Antibody design against a DUF1488 family protein

The target is a DUF1488 family protein from Caballeronia: MSADQRGVTFVLASKYGSVECTILRATLEACFWLPPNADDAKTLKIFHDGADRIQAIALRKLLAHPAARLELTTADFLRG

The starting antibody Fv, numbered sequentially along each chain: VH: EVQLVESGGGLVQPGKSLKLSCEASGFKFSSDLMHWVRQAPGRGLESVAYIRDDEDDLKYADAVKGRFTVSRDNAKNLLFLQMNILKSEDTAMYYCARAYEAILYWGQGTMVTVSS VL: DIQMTQSPSSLPASLGDRVTINCQASQDSNRRLNWYQQKPGKAPKLLIYYTDRLADGVPSRFSGSGSGRDSSFTISSLESEDIGSYYCQQSDSGDITFGPGTKLEIK

The predicted pose of the binder on its target:
């Protein structure tokens, strides 16, 4: 699990294998209220606090659109 | 379903103290950013304070800094606002609000009236 | 700190009118802008979030749009139940700022 300017990259482990996922920084800002200039430590803390929901959304997206890599956008978390 | 219920409002004299509470249910309280927002009679909405899950993620409006303290008890799903040295301009409906995704979820409010 | 304006401050309108309320901020919120309706004595009710997304259960006659620092809120055909005050709100993490409000009245 790592943080950079693009977002947080993590591995989604499932009974169907492992997939590399990135949740975008803009998604963390909109949906997890991350400060826009948060450092990597703050970004990872907010990611960790929301990890159950992030992993659930990532799994849902993977099942609907199988891929070797996933990118989690704001649209993946918003209703409708 | 998300529910937020504020309590502790009332009529108090200037210079006195009052402690508001907000009881949360229907969500995981410990990781969400929580807000106190107020509205003076006939006026617009004003942010008062917010708190996440630690001391580094809290902030106060300038008008209340040094007089109000926001805190939370995650084991009991409670958010607090300790209001000291109350002034007549603090008269307002006080709302508890939860930040979740791109949305604020609001309680119904508790009225605070500061008058002699 | 973010400064926000709304126009108009008071809006008399007739049933069936198309109503537009504008909101301008001193900073771009990267689409983190919401619109609320408030009835007297009640908490604000979310109508539009993330600039242009309709909240659950909100009629489709309500819509939002915007780019950069400018946002607008539209009621396509005014109904009597739409009377109330309307606020825009943007966020920068926990720092939330509300517009001054627009009072919508039937004339």
């Amino acid at each position: 699990m790592s943080a950079d300017q693009r977002g947080v990259t993590f591995v989604l482990a499932s009974k169907y294998g492992s997939v590399e996922c990135t949740i975008l920084r803009a998604t963390l800002e909109a949906c997890f209220w991350l400060p826009p200039n948060a450092d990597d430590a703050k970004t990872l803390k907010i990611f960790h606090d929301g990890a159950d929901r992030i992993q659930a959304i990532a799994l849902r997206k993977l099942l609907a659109h199988p891929a070797a890599r996933l990118e989690l956008t704001t649209a993946d978390f918003l209703r409708g | 379903e998300v529910q937020l219920v504020e309590s502790g409002g009332g009529l108090v004299q200037p210079g006195k103290s009052l402690k508001l509470s907000c009881e949360a249910s229907g969500f995981k309280f410990s990781s969400d950013l929580m807000h106190w927002v107020r509205q003076a009679p006939g006026r617009g909405l004003e942010s008062v304070a917010y708190i996440r899950d630690d001391e580094d993620d809290l902030k106060y409006a300038d008008a209340v800094k040094g007089r109000f303290t926001v805190s939370r008890d995650n084991a009991k799903n409670l958010l607090f606002l300790q209001m000291n040295i109350l002034k007549s301009e603090d008269t307002a409906m006080y709302y508890c609000a939860r930040a979740y995704e791109a949305i604020l979820y609001w309680g119904q409010g508790t009225m605070v009236t500061v008058s002699s | 700190d973010i400064q926000m304006t709304q126009s108009p401050s008071s809006l008399p309108a007739s049933l069936g009118d198309r109503v537009t309320i504008n909101c301008q901020a001193s900073q771009d919120s990267n689409r983190r802008l919401n619109w609320y309706q408030q009835k007297p004595g009640k908490a604000p009710k979310l109508l539009i979030y993330y600039t242009d997304r309709l909240a659950d259960g909100v009629p489709s006659r309500f819509s939002g749009s915007g780019s950069g620092r400018d946002s607008s809120f539209t009621i396509s055909s005014l109904e009597s139940e739409d009377i109330g005050s309307y606020y825009c709100q943007q966020s920068d993490s926990g720092d939330i700022t509300f517009g001054p409000g627009t009072k919508l009245e039937i004339k």

All structures and binding changes here are a model's predictions, not experimental observations.

What happens with heavy-chain I103S and light-chain S91R? The design ranks higher and becomes the working design. Light-chain R91 keeps serine's contact with target W33 and adds hydrogen bonds to the target backbone at E29 and A30. Heavy-chain 103 is peripheral either way, so arginine's reach is the likelier, though untested, explanation.

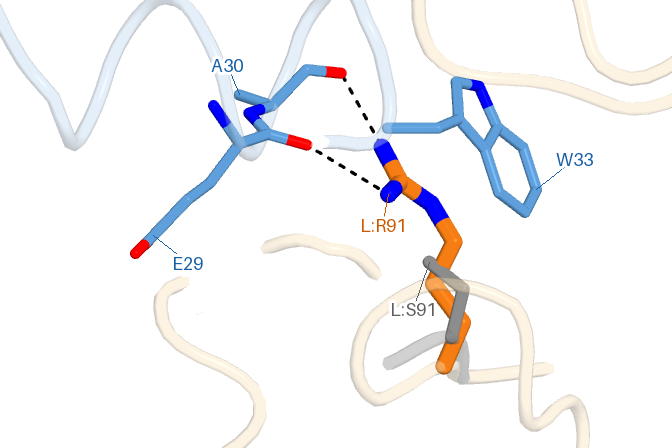
Light-chain S91R beside target E29, A30 and W33, with the old side chain gray, the new one orange and target residues blue. These views use one predicted model apiece and draw its polar contacts as dashes; a bond that most other predictions lack is treated as absent in the text.

How do heavy-chain S31K/R52Y and light-chain D92Y fare? Predicted binding is weaker. Heavy-chain K31 still touches target D49, and light-chain Y92 settles against target P36. Heavy-chain Y52 preserves arginine's hydrogen bond to the target W33 backbone, but trades contact with target I46 for P35 and K42. These shifts do not clearly explain the decline.

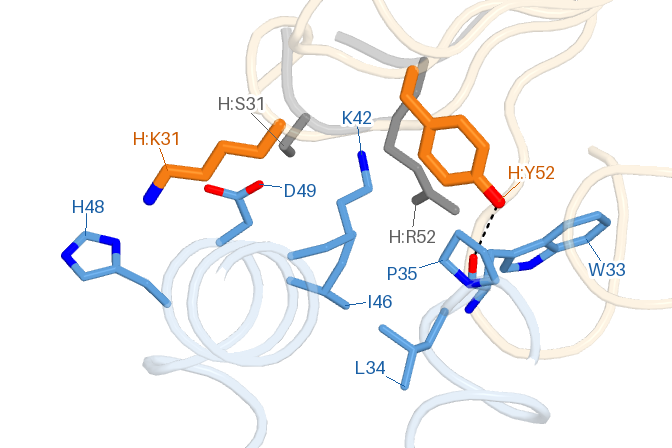
Heavy-chain S31K/R52Y near target W33, P35, K42, I46 and D49.

What about light-chain R91K/S93M? The calculation strongly disfavors it and finds no reliable binding arrangement. Lysine keeps the charge but may not reproduce arginine's backbone hydrogen bonds, while methionine could crowd target P35, where serine rests.

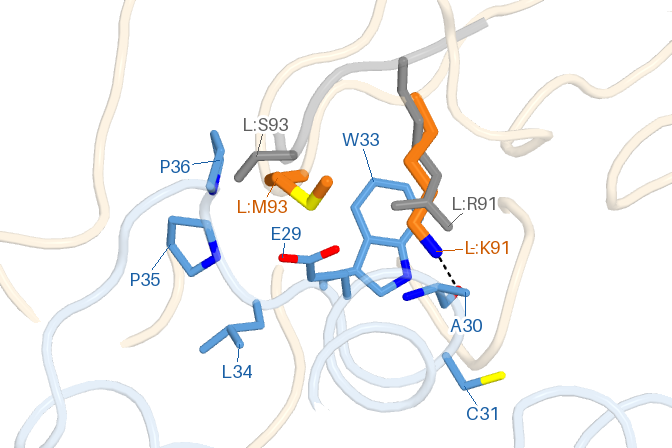
Light-chain R91K/S93M near target E29, A30, W33 and P35.

What comes of heavy-chain R52F with light-chain S93R? This is a far poorer predicted binder, again without a dependable structure. Phenylalanine's side chain cannot hydrogen-bond to the target W33 backbone, and arginine adds bulk beside target P35. Either could be responsible.

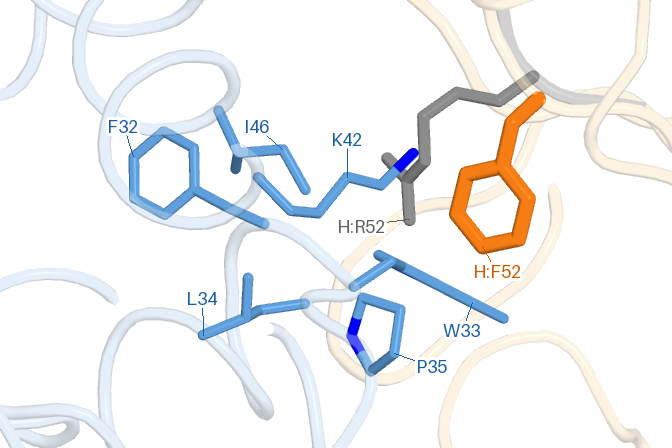
Heavy-chain R52F, overlaid on the earlier design's pose, near target W33, K42 and I46.

How does the model judge heavy-chain L33N with light-chain S93G? The design ranks far lower and cannot be placed with confidence. Polar asparagine replaces a leucine lying against target W33, and glycine removes the side chain beside target P35, perhaps also loosening its loop.

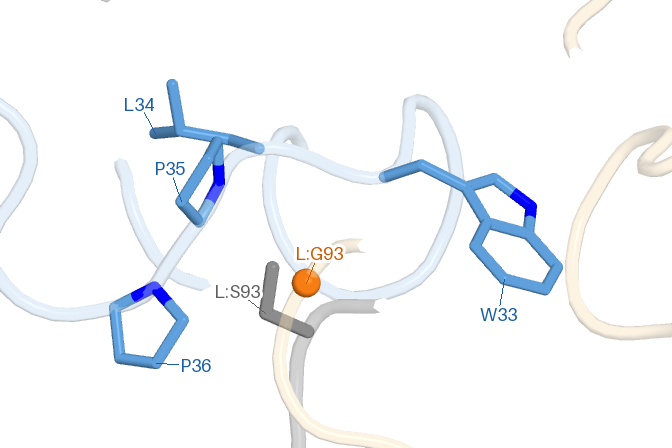
Light-chain S93G near target W33, L34, P35 and P36.

What follows from heavy-chain Y100Q with light-chain R91V? Predicted binding is much weaker. Glutamine gives up tyrosine's hydrogen bond and packing with target R53. Valine still meets target W33 but has no polar group for the E29 and A30 backbone. Light-chain R32 also loses its salt bridge to target E29.

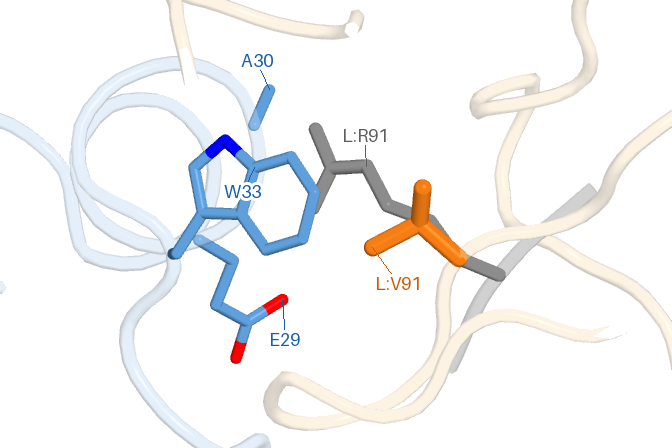
Light-chain R91V beside target E29, A30 and W33.

And heavy-chain Y100W with light-chain Y50G? The design is less likely to bind, by the model. Tryptophan stays against target R53 without tyrosine's hydrogen bond, while glycine leaves target T74 and L78 without their aromatic partner. None of trials 2 to 7 is carried forward.

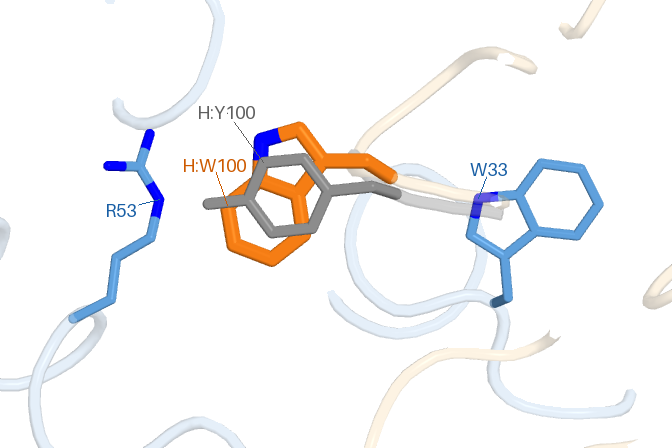
Heavy-chain Y100W beside target W33 and R53.

What does heavy-chain S31K do alongside light-chain R91Y? The pair ranks far higher and enters the working design. Heavy-chain K31 now forms a salt bridge with target D49. Light-chain Y91 drops the bond to target E29, but hydrogen-bonds to the A30 backbone while lying against A30 and W33. Light-chain R32 and Y50 also close in on target A30. Tyrosine seems to combine polar reach with a broad ring, though lysine may share the credit.

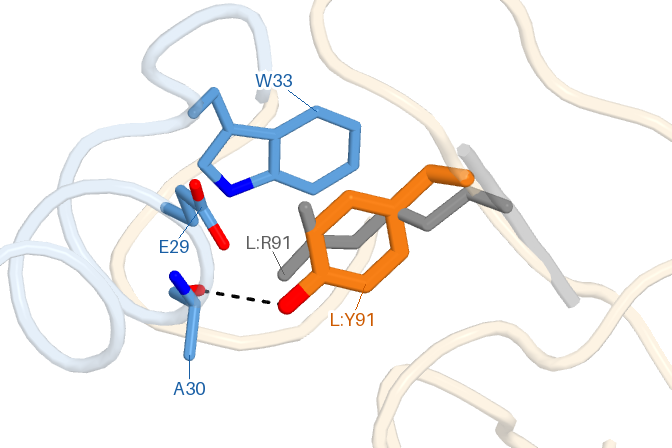
Light-chain R91Y beside target E29, A30 and W33.

Do heavy-chain E101D and light-chain R53Y make a difference? The ranking is about the same, so the working design stays. Aspartate preserves the salt bridge to target R53 and the main-chain bond to W33, and restores a main-chain bond to C31. Tyrosine rests against target L78 much as arginine does. Both seem to fill the existing roles.

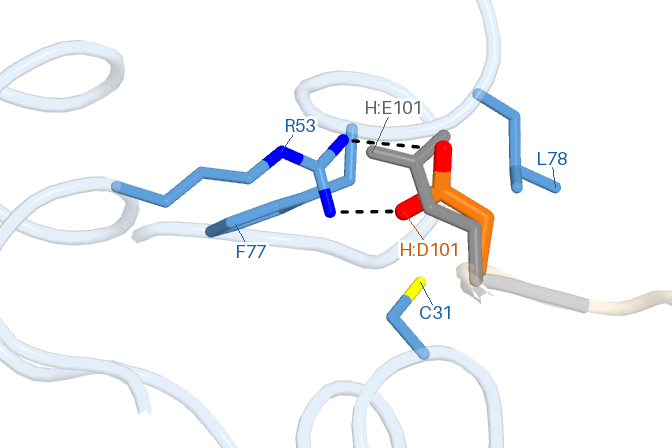
Heavy-chain E101D near target C31, R53, F77 and L78.

Where does heavy-chain R52K/L104H lead? It is strongly disfavored by the calculation, with no trustworthy complex. Arginine here bonds to the target backbone at F32 and W33, which lysine may not manage. Histidine brings polarity where leucine meets target W33.

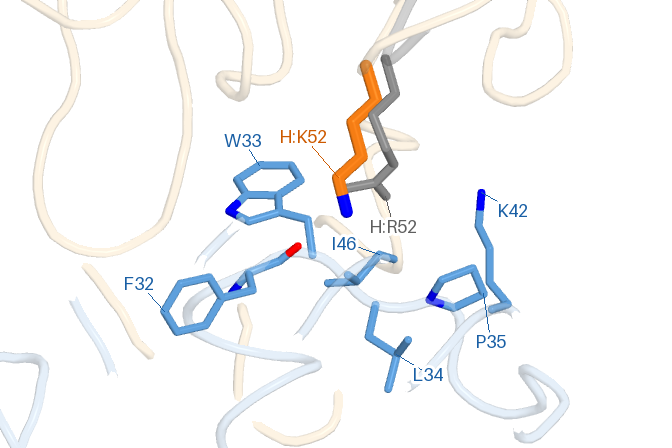
Heavy-chain R52K, overlaid on the earlier design's pose, near target F32, W33 and K42.

What is the effect of heavy-chain D53S/A102F/S103Y? It gives a better predicted binder, the new working design. Where alanine only grazed the target, heavy-chain F102 nestles among C31, T74, F77 and L78, a largely nonpolar patch. Heavy-chain S53 exchanges a salt bridge with target K45 for hydrogen bonds to K45 and D49, removing a negative charge near D49. Heavy-chain Y103 stays peripheral. Elsewhere, heavy-chain K28 gains a salt bridge to target D52 as K31 loses its own, and light-chain Y49 and R53 bond to the target R79 backbone. Better filling and less repulsion may both contribute.

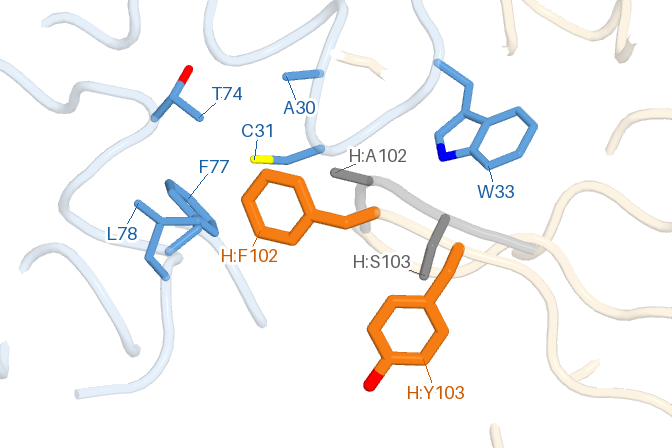
Heavy-chain A102F/S103Y near target C31, W33, T74, F77 and L78.

How about heavy-chain F102L with light-chain Y91W? The design ranks much lower. Leucine reaches target A30 and L78 but leaves C31, T74 and F77. Tryptophan loses the bond to the target A30 backbone and only brushes W33. The polar contacts of heavy-chain K28 and S53 disappear too.

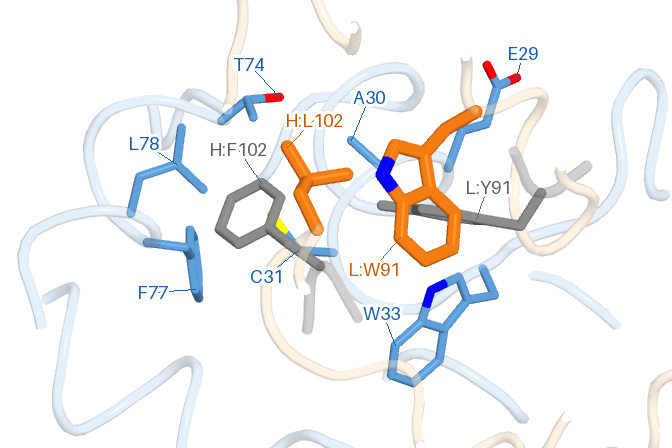
Heavy-chain F102L and light-chain Y91W near target A30, W33, T74, F77 and L78.

What if light-chain Y91W comes with heavy-chain A99I? Predicted binding is far weaker. Tryptophan now lies against target A30 and W33, but still lacks the hydrogen bond. Isoleucine touches target W33 as alanine does, while heavy-chain L104 loses that contact, possibly through crowding.

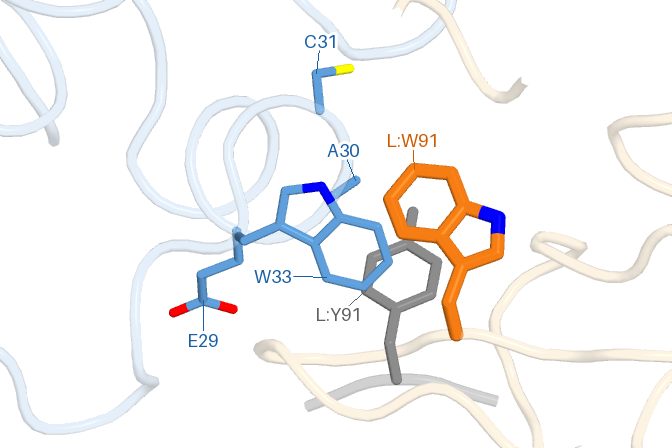
Light-chain Y91W beside target A30, C31 and W33.

What does heavy-chain R52N/S53F bring? The design is much less likely to bind, by the model. Short asparagine no longer reaches the target W33 backbone. Phenylalanine touches target D49 but cannot make serine's hydrogen bonds to K45 and D49, a seemingly poor match for this charged surface.

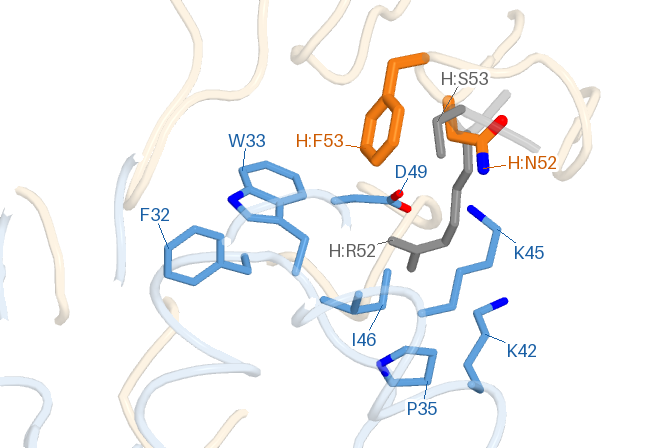
Heavy-chain R52N/S53F near target W33, K42, K45 and D49.

What happens with light-chain Y49F/Y91F? It ranks far lower. Both rings still touch the target, F49 at L78 and F91 at W33, but the hydrogen bonds to the target R79 and A30 backbone are gone. Since only hydroxyl groups are removed, at least one of them appears important.

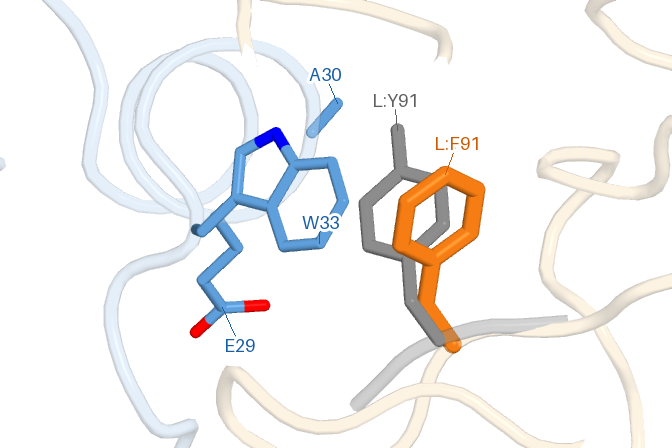
Light-chain Y91F beside target E29, A30 and W33.

How does heavy-chain R52L/F102A fare? It is a much poorer predicted binder. Leucine forfeits the bond to the target W33 backbone, and alanine vacates the patch around target T74 and F77. None of trials 12 to 16 is kept.

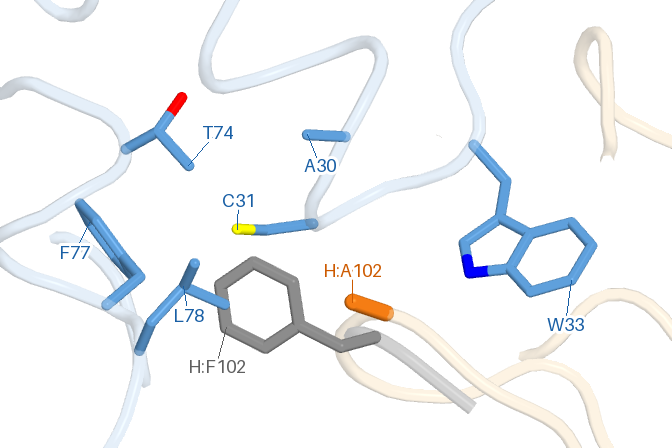
Heavy-chain F102A near target C31, T74, F77 and L78.

The best design is that of trial 11, which ranks far higher than the start and has a confidently predicted interface. It carries heavy-chain S31K/D53S/A102F/I103Y and light-chain S91Y: VH: EVQLVESGGGLVQPGKSLKLSCEASGFKFSKDLMHWVRQAPGRGLESVAYIRSDEDDLKYADAVKGRFTVSRDNAKNLLFLQMNILKSEDTAMYYCARAYEFYLYWGQGTMVTVSS VL: DIQMTQSPSSLPASLGDRVTINCQASQDSNRRLNWYQQKPGKAPKLLIYYTDRLADGVPSRFSGSGSGRDSSFTISSLESEDIGSYYCQQYDSGDITFGPGTKLEIK

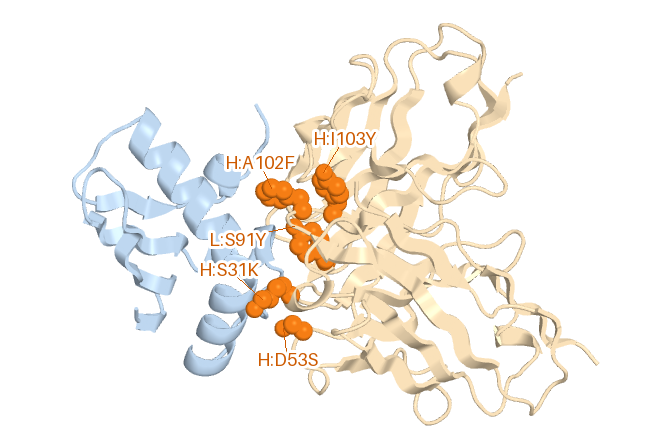
The final complex, with the target pale blue, the binder pale orange and side chains that differ from the start as orange spheres.

What, then, does this target want? Every trial combines replacements, so individual preferences are inferences. The predictions favor surrounding target W33 with nonpolar side chains: heavy-chain L33, A99 and L104, and light-chain I96. They favor tyrosine at light-chain 91, offering both a ring and a hydrogen bond to the target A30 backbone. The patch at target C31, T74, F77 and L78 suits phenylalanine at heavy-chain 102, flanked by light-chain Y50, with light-chain Y49 bonding to the target R79 backbone.

Among polar contacts, the predictions favor arginine at heavy-chain 52 for the target W33 backbone, despite nearby target K42; every design replacing it ranks lower. They also favor an acid at heavy-chain 101 for target R53, heavy-chain D57 opposite target K42, a small neutral polar residue at heavy-chain 53 between target K45 and D49, and heavy-chain lysines near target D49 and D52. The changes to avoid, by these predictions, are stripping the hydroxyls from light-chain Y49 and Y91, shrinking heavy-chain F102, adding polarity to the leucines around target W33, and replacing heavy-chain Y100 or light-chain S93.